# Substitutions in a nanobody against a Hymenobacter DUF1842 protein

The target is a DUF1842 domain-containing protein from Hymenobacter, possibly just one domain of it. The binder is a 117-residue nanobody (VHH).

Target sequence: MSTSHNVAVHVTGENLLPKLGANLQIYATQRRDGVVTSTLIAQKNYTGSIDTTYTLGTLAGMNALHTDAVSVRTLFLGCGAGGYIPPADSKLTASIIVDGKTTMSVTLDQSQKGTYVTNDLFLTGSILQELHKL

Starting nanobody: QVQLVESGGGLVQAGDSLRLSCAASGRTSSLANMGWFRQAPGKERERVAHILLVNGYTDYADSVKGRFTISRDNAKRTLYLQMNTLKPEDTAVYYCAAFSYQVRLYWGQGTQVTVSS

Co-folded model of the target and the binder:
Amino acid sequence: MSTSHNVAVHVTGENLLPKLGANLQIYATQRRDGVVTSTLIAQKNYTGSIDTTYTLGTLAGMNALHTDAVSVRTLFLGCGAGGYIPPADSKLTASIIVDGKTTMSVTLDQSQKGTYVTNDLFLTGSILQELHKL
Amino acid sequence: QVQLVESGGGLVQAGDSLRLSCAASGRTSSLANMGWFRQAPGKERERVAHILLVNGYTDYADSVKGRFTISRDNAKRTLYLQMNTLKPEDTAVYYCAAFSYQVRLYWGQGTQVTVSS
């Protein structure tokens, strides 16, 4: 039984125009006997087409008191506060990969069209994988 | 946190120019974009322009393109809106806004712009 996991974040992007302000943030969280700490692993801005992987290494998933978590936040910064609508062919996808398998995924694209046009809130999507729950 | 304070509003005549300023203070290093919004009486607030702080890219609402220019002074942490060829339909309360990487949206108190014909 593995209580350690190899973790990566796979990111793909298509037609990421500069005005979208595509951004990604990766956090790793550790819980040890009730003490929780969080570390920003990466913060990146993207344009164009991308296909990249962030390797986080081996993380713990023993039980609820000794576990790590990985979270990813994706943003189109130019679409926040009622901004610009992404073109139909623009997208940003982030996936959490645990032991070679995708466990969580999020895509930002035009599919939230009504939100972009009528909502002052940010265009963002996030995913979280707690490793002890695997 | 971030505080935003607008200034420079006033009463002008159609065709005039006006420059709005927005001073940002507090944890401004966390900001990812800034912009200007406006709200006319009886209407919903609408985006006028914004700027991405990471690359300086700007975008404008169609109604103000070619007339308004958004810019910033990094040293003073000040956002500007240069409004040229003002029209009565530009009459509104103008708000400065900022958006952080932590998905927080900050608003100023607003400054009134009134354009008479």

The site on the target combines hydrophobic side chains (L75, L77, L121, F122), polar strand residues (N23, Q25, Q43, N45, R73, T124), loop glycines and a helical stretch including P18 and K19. Numbering is sequential along each chain and follows no antibody scheme.

Every structure and outcome here reflects a prediction model's view of the interface, not a laboratory measurement. Each design is made from, and compared with, the best so far, called the incumbent.

## Design 1: Y101S and R104M

Y101S and R104M in the binder's CDR3 are predicted to strongly disfavor binding. Y101 originally rests against target N23, Q43 and L77 and makes a backbone hydrogen bond to Q25, while R104 has no stable partner. The variant cannot be placed reliably, plausibly because the aromatic ring is gone. The starting nanobody remains the incumbent.

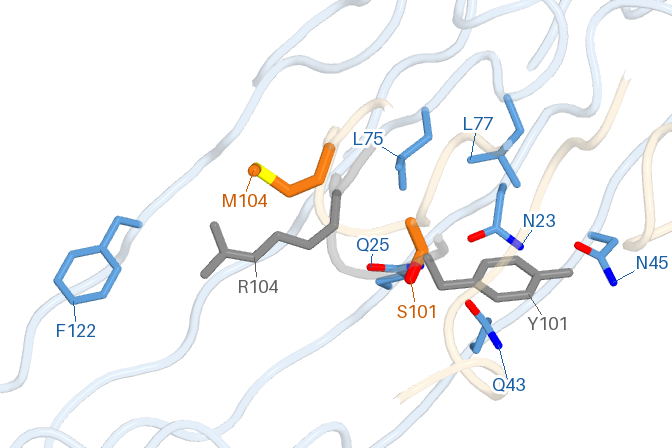
Y101S and R104M near target N23, Q25, Q43 and L77, with old side chains gray, new ones orange and target residues blue. These views use one predicted model apiece and draw its polar contacts as dashes; some don't hold up in repeat predictions, and the text doesn't count them.

## Design 2: L52S and L105I

The L52S, L105I variant is a much weaker predicted binder than the incumbent and is dropped. L52 in CDR2 lies against target K19 and L77, whereas L105 in CDR3 makes no consistent contact. No dependable binding mode emerges afterward, perhaps because serine cannot replace leucine's hydrophobic surface.

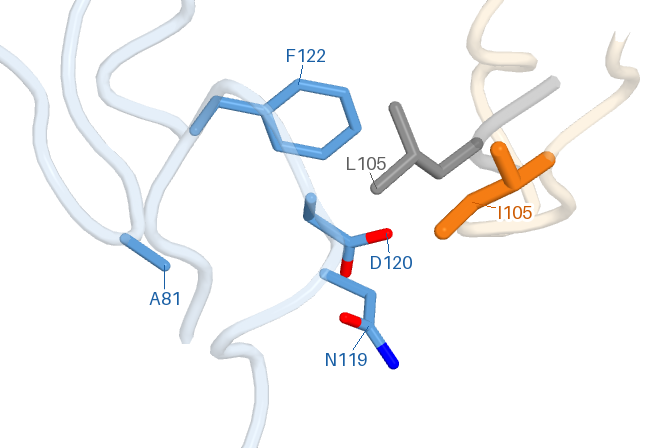
L105I near target A81, D120 and F122.

## Design 3: N33Y and V103A

Following N33Y and V103A, predicted affinity increases. In CDR1, N33 hydrogen-bonds to the backbone of target L77; Y33 instead packs against L77 and F122. In CDR3, V103 touches target R73 and F122, and alanine keeps only R73.

CDR2 also gains contacts: binder L52 with target G78, V54 with target L77, and N55 through a hydrogen bond to the target's P18 backbone. A ring may suit the hydrophobic patch better than an amide, although neither substitution is tested alone. Both carry forward in the new incumbent.

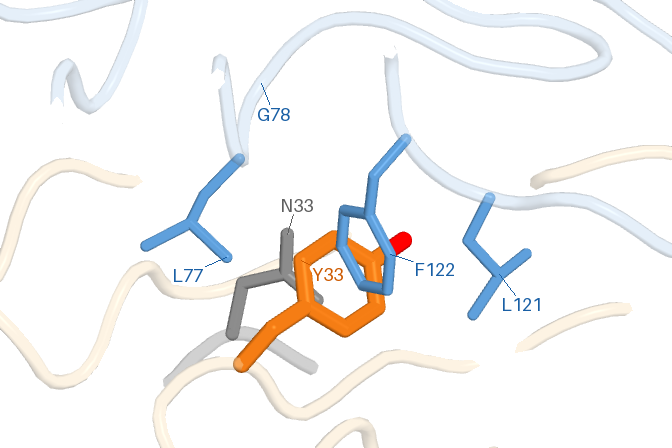
N33Y near target L77, G78, L121 and F122.

## Design 4: Y33I and Q102Y

With Y33I and Q102Y, computed affinity falls, so the incumbent stands. I33 keeps target L77 and F122 and adds A81, and Y102 preserves glutamine's hydrogen bond to target Y27. The nanobody shifts, however. Its Y101 gains contacts with target Q43, R73 and L77, while its R47, H50 and L52 lose contacts with G82, G78 and L77, respectively. That trade may explain the decline.

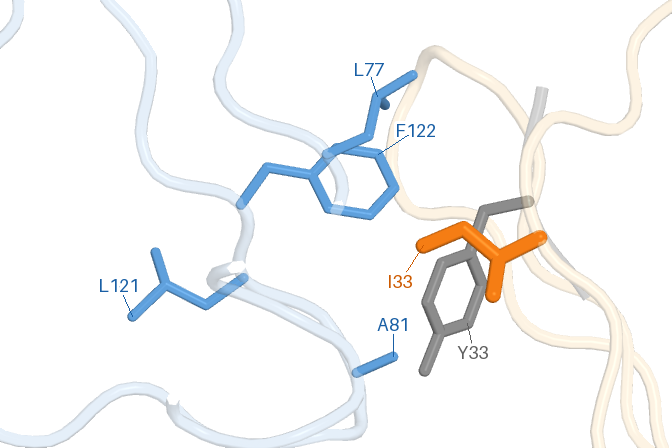
Y33I near target L77, A81 and F122.

## Design 5: F99G and Y101F

F99G and Y101F in CDR3 favor binding in the prediction. F99 covers target L75, L77 and F122, whereas glycine only grazes F122. F101 retains tyrosine's packing with target N23, Q25 and Q43 and makes a backbone hydrogen bond to Q25, so the hydroxyl seems dispensable.

Binder A103 now reaches target F122 and T124. Removing a bulky side chain may let the loop settle better, though the credit cannot be divided. This design becomes the incumbent.

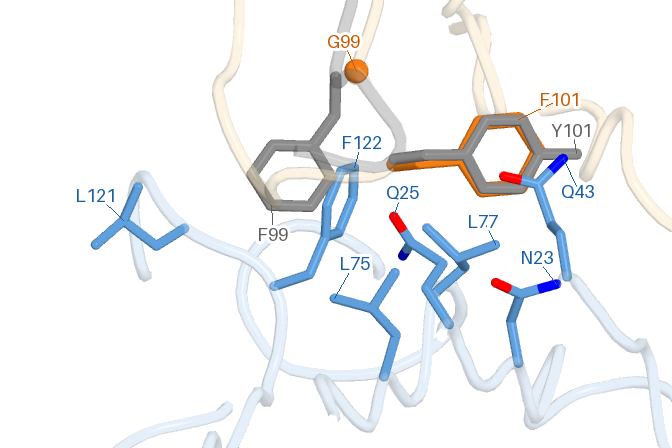
F99G and Y101F near target N23, Q25, Q43, L77 and F122.

## Design 6: S100G and A103V

The S100G, A103V variant is expected to bind more weakly and is not kept. Binder residue 100 stays marginal, brushing target L77 as well as F122. V103 keeps target T124 but exchanges F122 for L121, and binder F101 loses its backbone bond to Q25. The branched valine or the more flexible glycine could be unsettling CDR3.

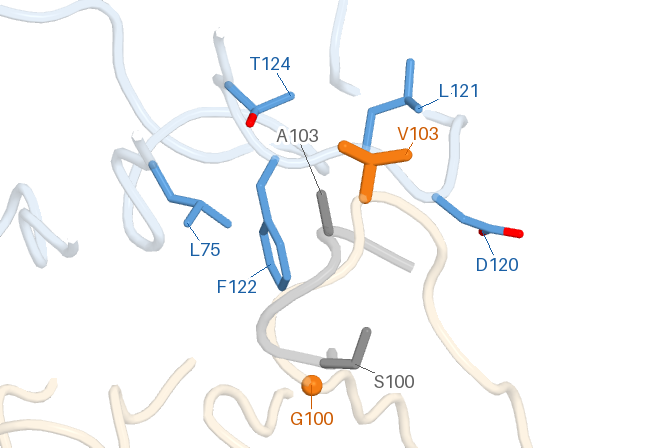
S100G and A103V near target L121, F122 and T124.

## Design 7: Y33I and Q102G

Modelled affinity decreases following Y33I and Q102G, leaving the incumbent in place. Locally little changes: residue 33 still meets target F122, and residue 102 still skims target R73. The cost may be indirect, since binder R47 loses its hydrogen bond to the G82 backbone, and binder A103 and L105 part from T124 and F122, respectively.

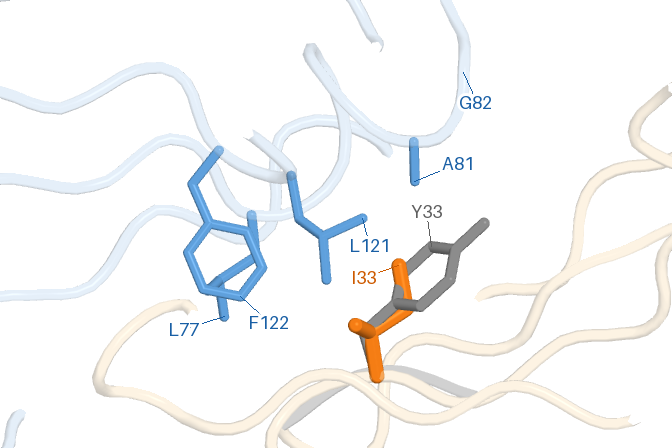
Y33I near target L77, G82 and F122.

## Design 8: S100P and A103S

With S100P and A103S, predicted affinity falls, and neither is retained. Proline, like serine before it, hardly reaches target F122. A103's packing with target F122 and T124 gives way to glancing contacts with R73, L121 and F122, and binder F101's backbone bond moves from Q25 to R73. A hydroxyl may suit this patch poorly, or proline may constrain the loop.

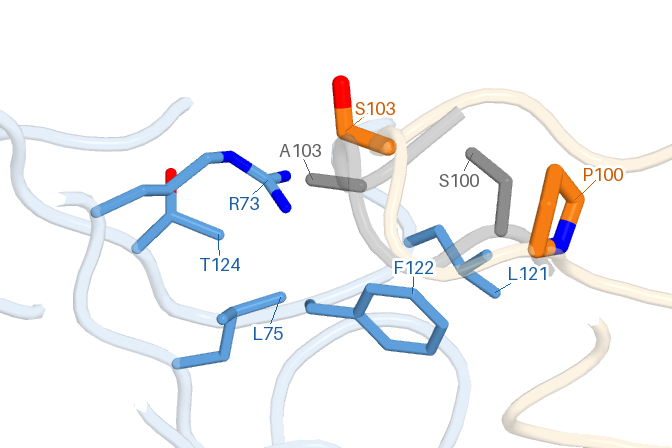
S100P and A103S near target R73, F122 and T124.

## Design 9: Y33T and G99L

Y33T and G99L strongly disfavor modelled binding and are discarded. T33 gives up tyrosine's contact with target F122 and only brushes L77. L99 packs against target L121 and F122, where glycine scarcely touches. Binder F101 gains a backbone bond to R73, but binder R47, A103 and L105 lose contacts with G82, T124 and F122. Bulk at 99 apparently cannot make up for the ring at 33, and may displace its neighbors.

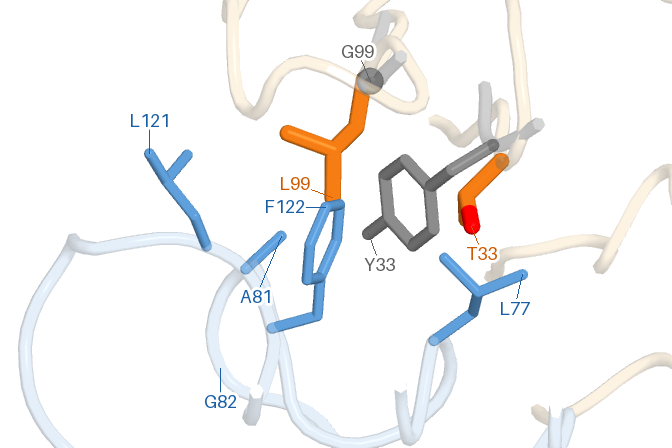
Y33T and G99L near target L77, L121 and F122.

## Design 10: Y57R and F101G

The Y57R, F101G variant is a far weaker computed binder, so the incumbent holds. Y57 in CDR2 lies on target P18 and K19, and F101 on target N23, Q25 and Q43. Without these rings, the nanobody finds no convincing position. Glycine offers no side chain for packing, and arginine brings positive charge near K19; either could contribute.

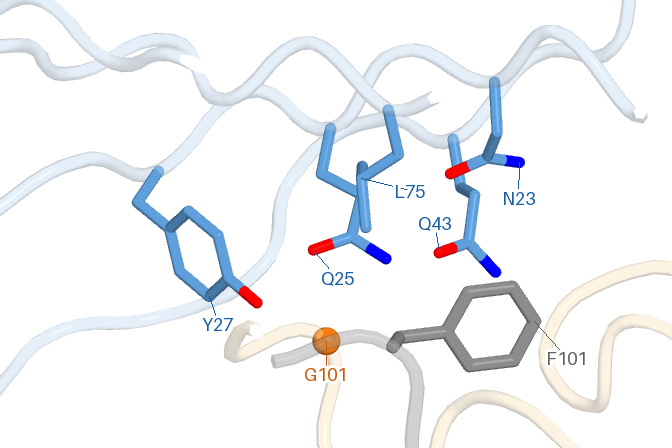
F101G near target N23, Q25 and Q43.

## Design 11: D59E and A103T

Following D59E and A103T, expected affinity decreases, and the pair is set aside. Neither acidic side chain at 59 engages the target consistently. T103, like valine, keeps target T124 but swaps F122 for L121, while binder F101 gains a backbone bond to R73. The resemblance suggests that beta-branching fits poorly at 103.

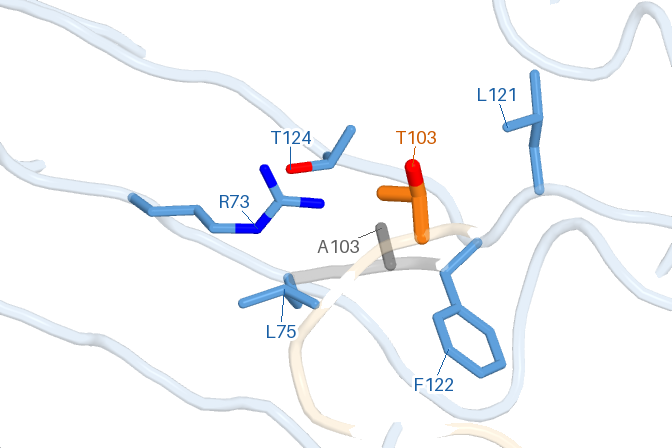
A103T near target L121, F122 and T124.

## Design 12: H50L and L52F

With H50L and L52F, predicted affinity falls sharply, and the incumbent stays. Beforehand, H50 has no persistent contact, while L52 nestles against target L77 and G78. The variant's placement is uncertain. Phenylalanine may be too large despite being hydrophobic, or H50 may help to shape CDR2.

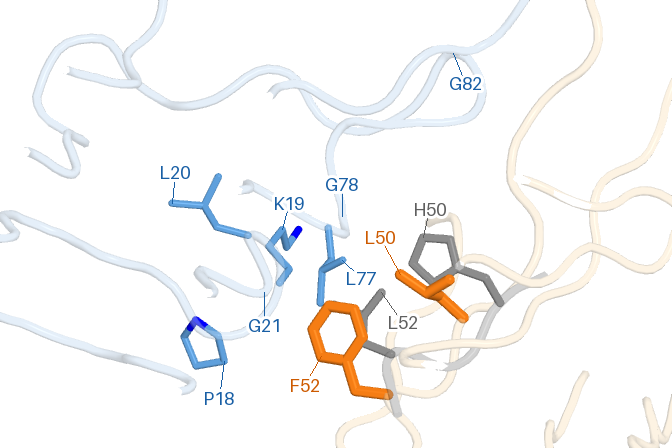
H50L and L52F near target K19, L77 and G78.

## Design 13: V54W and A103Y

V54W and A103Y are computed to heavily disfavor binding and are not adopted. V54 packs with target N45 and L77 and makes a backbone hydrogen bond to N45; tryptophan touches G21 and N45 without that bond. Y103 adds target L75 to alanine's F122 and T124. Binder F101 gains L77, while binder L52 loses G78. The large rings seem to buy new contacts at the expense of CDR2's fit.

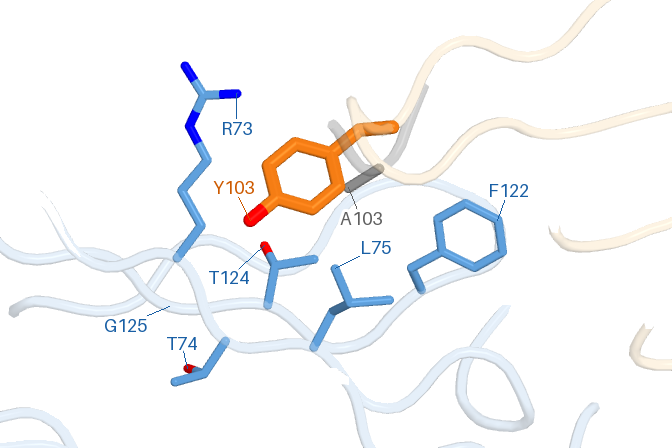
A103Y near target L75, F122 and T124.

## Design 14: L52T and Y57H

The L52T, Y57H variant is predicted to bind much more weakly and is dropped. T52 keeps target L77 but loses G78, and H57 keeps target K19 but loses P18. Binder A103 and L105 also leave F122. These smaller, more polar side chains probably cover the site less fully, with effects reaching CDR3.

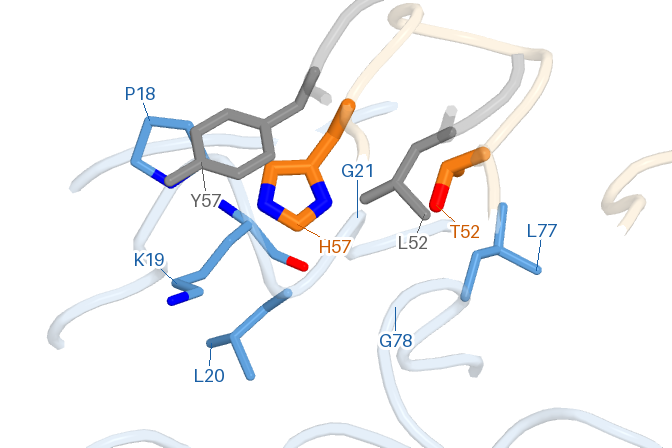
L52T and Y57H near target P18, K19, L77 and G78.

## Design 15: L52N and Q102G

Computed affinity decreases greatly following L52N and Q102G, so the incumbent is unchanged. L52 contacts target L77 and G78, while Q102 merely grazes target R73. The variant has no trustworthy docked arrangement. Asparagine is close to leucine in size, which points to polarity as a problem, although glycine may also loosen CDR3.

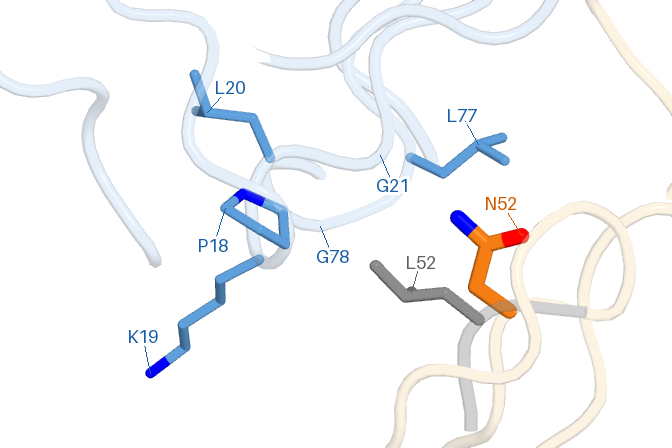
L52N near target K19, L77 and G78.

## Design 16: Y33S and Y57S

With Y33S and Y57S, modelled affinity falls, and both tyrosines stay in the incumbent. S33 trades packing with target F122 for a hydrogen bond to the L77 backbone. S57 retains target P18 but not K19, and binder A103 and L105 lose T124 and F122, respectively. The new bond appears not to repay the lost packing.

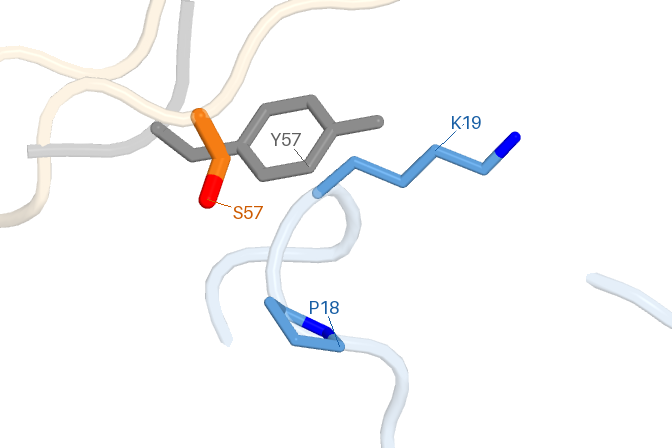
Y57S near target P18 and K19.

## Design 17: Y33S and H50Y

Y33S and H50Y strongly disfavor predicted binding and are not carried forward. S33 only skims target L77, L121 and F122, where tyrosine rests on F122. Unlike the unengaged histidine, Y50 hydrogen-bonds to the target's L77 backbone and packs with G78 and L121. Binder R47's hydrogen bond moves from G82 to G78, and binder A103 loses T124. A ring at 50 seems unable to stand in for one at 33.

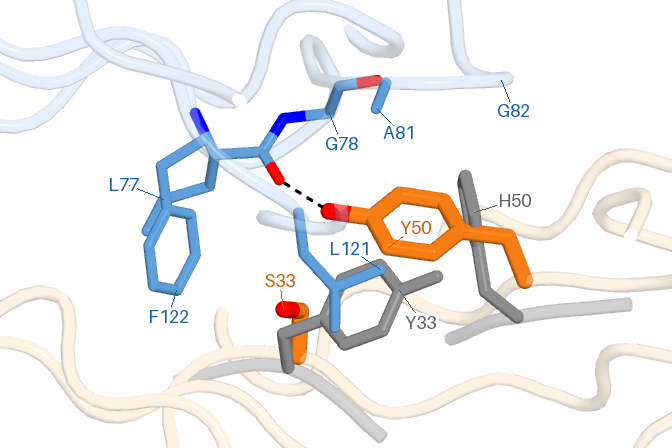
Y33S and H50Y near target L77, G78, L121 and F122.

## Design 18: L52K and Y57F

The L52K, Y57F variant is expected to bind far more weakly and is rejected. In the incumbent, L52 meets target L77 and G78, and Y57 meets target P18 and K19. The variant yields no reliable complex. Since phenylalanine preserves the ring, the likelier cause is lysine's charge in a hydrophobic spot near K19.

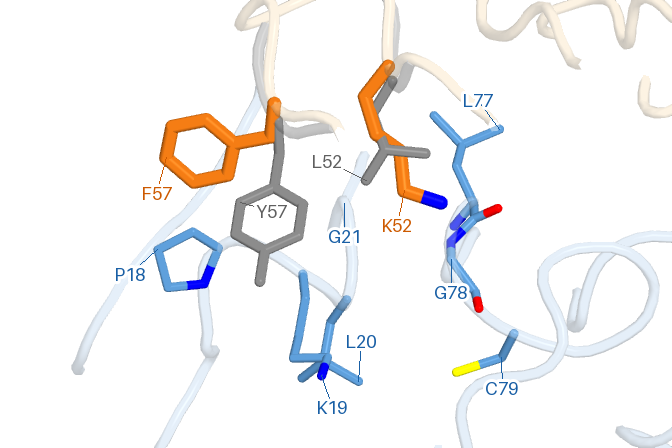
L52K and Y57F, laid onto the earlier design's pose, near target P18, K19, L77 and G78.

## What the target wants from a binder

The overall best is design 5, carrying N33Y, F99G, Y101F and V103A. It is predicted to bind far better than the starting nanobody, with a confidently modelled interface.

Final sequence: QVQLVESGGGLVQAGDSLRLSCAASGRTSSLAYMGWFRQAPGKERERVAHILLVNGYTDYADSVKGRFTISRDNAKRTLYLQMNTLKPEDTAVYYCAAGSFQARLYWGQGTQVTVSS

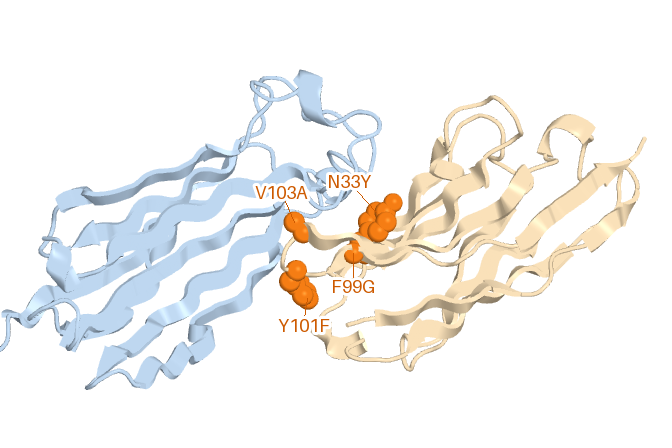
The whole final complex, with the target pale blue, the binder pale orange and side chains that differ from the start as orange spheres.

Because all substitutions come in pairs, preferences at single positions are inferences. The predictions favor well-fitted nonpolar coverage of target L77, G78 and F122, with tyrosine at binder position 33 and leucine at 52. They favor an aromatic ring at 101 across target N23, Q25 and Q43, and support keeping binder V54 beside target N45 and binder Y57 on target P18 and K19.

Elsewhere in CDR3, they favor small residues: glycine at 99, and alanine at 103 against target F122 and T124. Around this core, binder A32 and L105 add packing, binder R45 forms a salt bridge with target D120, and binder R47 and N55 hydrogen-bond to the target backbone at G82 and P18.

The predictions argue against polar, charged or bulkier replacements at binder position 52, removing the rings at 33 or 101, bulk at 99, and branched, polar or large side chains at 103. They tend to favor keeping all three CDRs seated together over gaining a contact at any one position.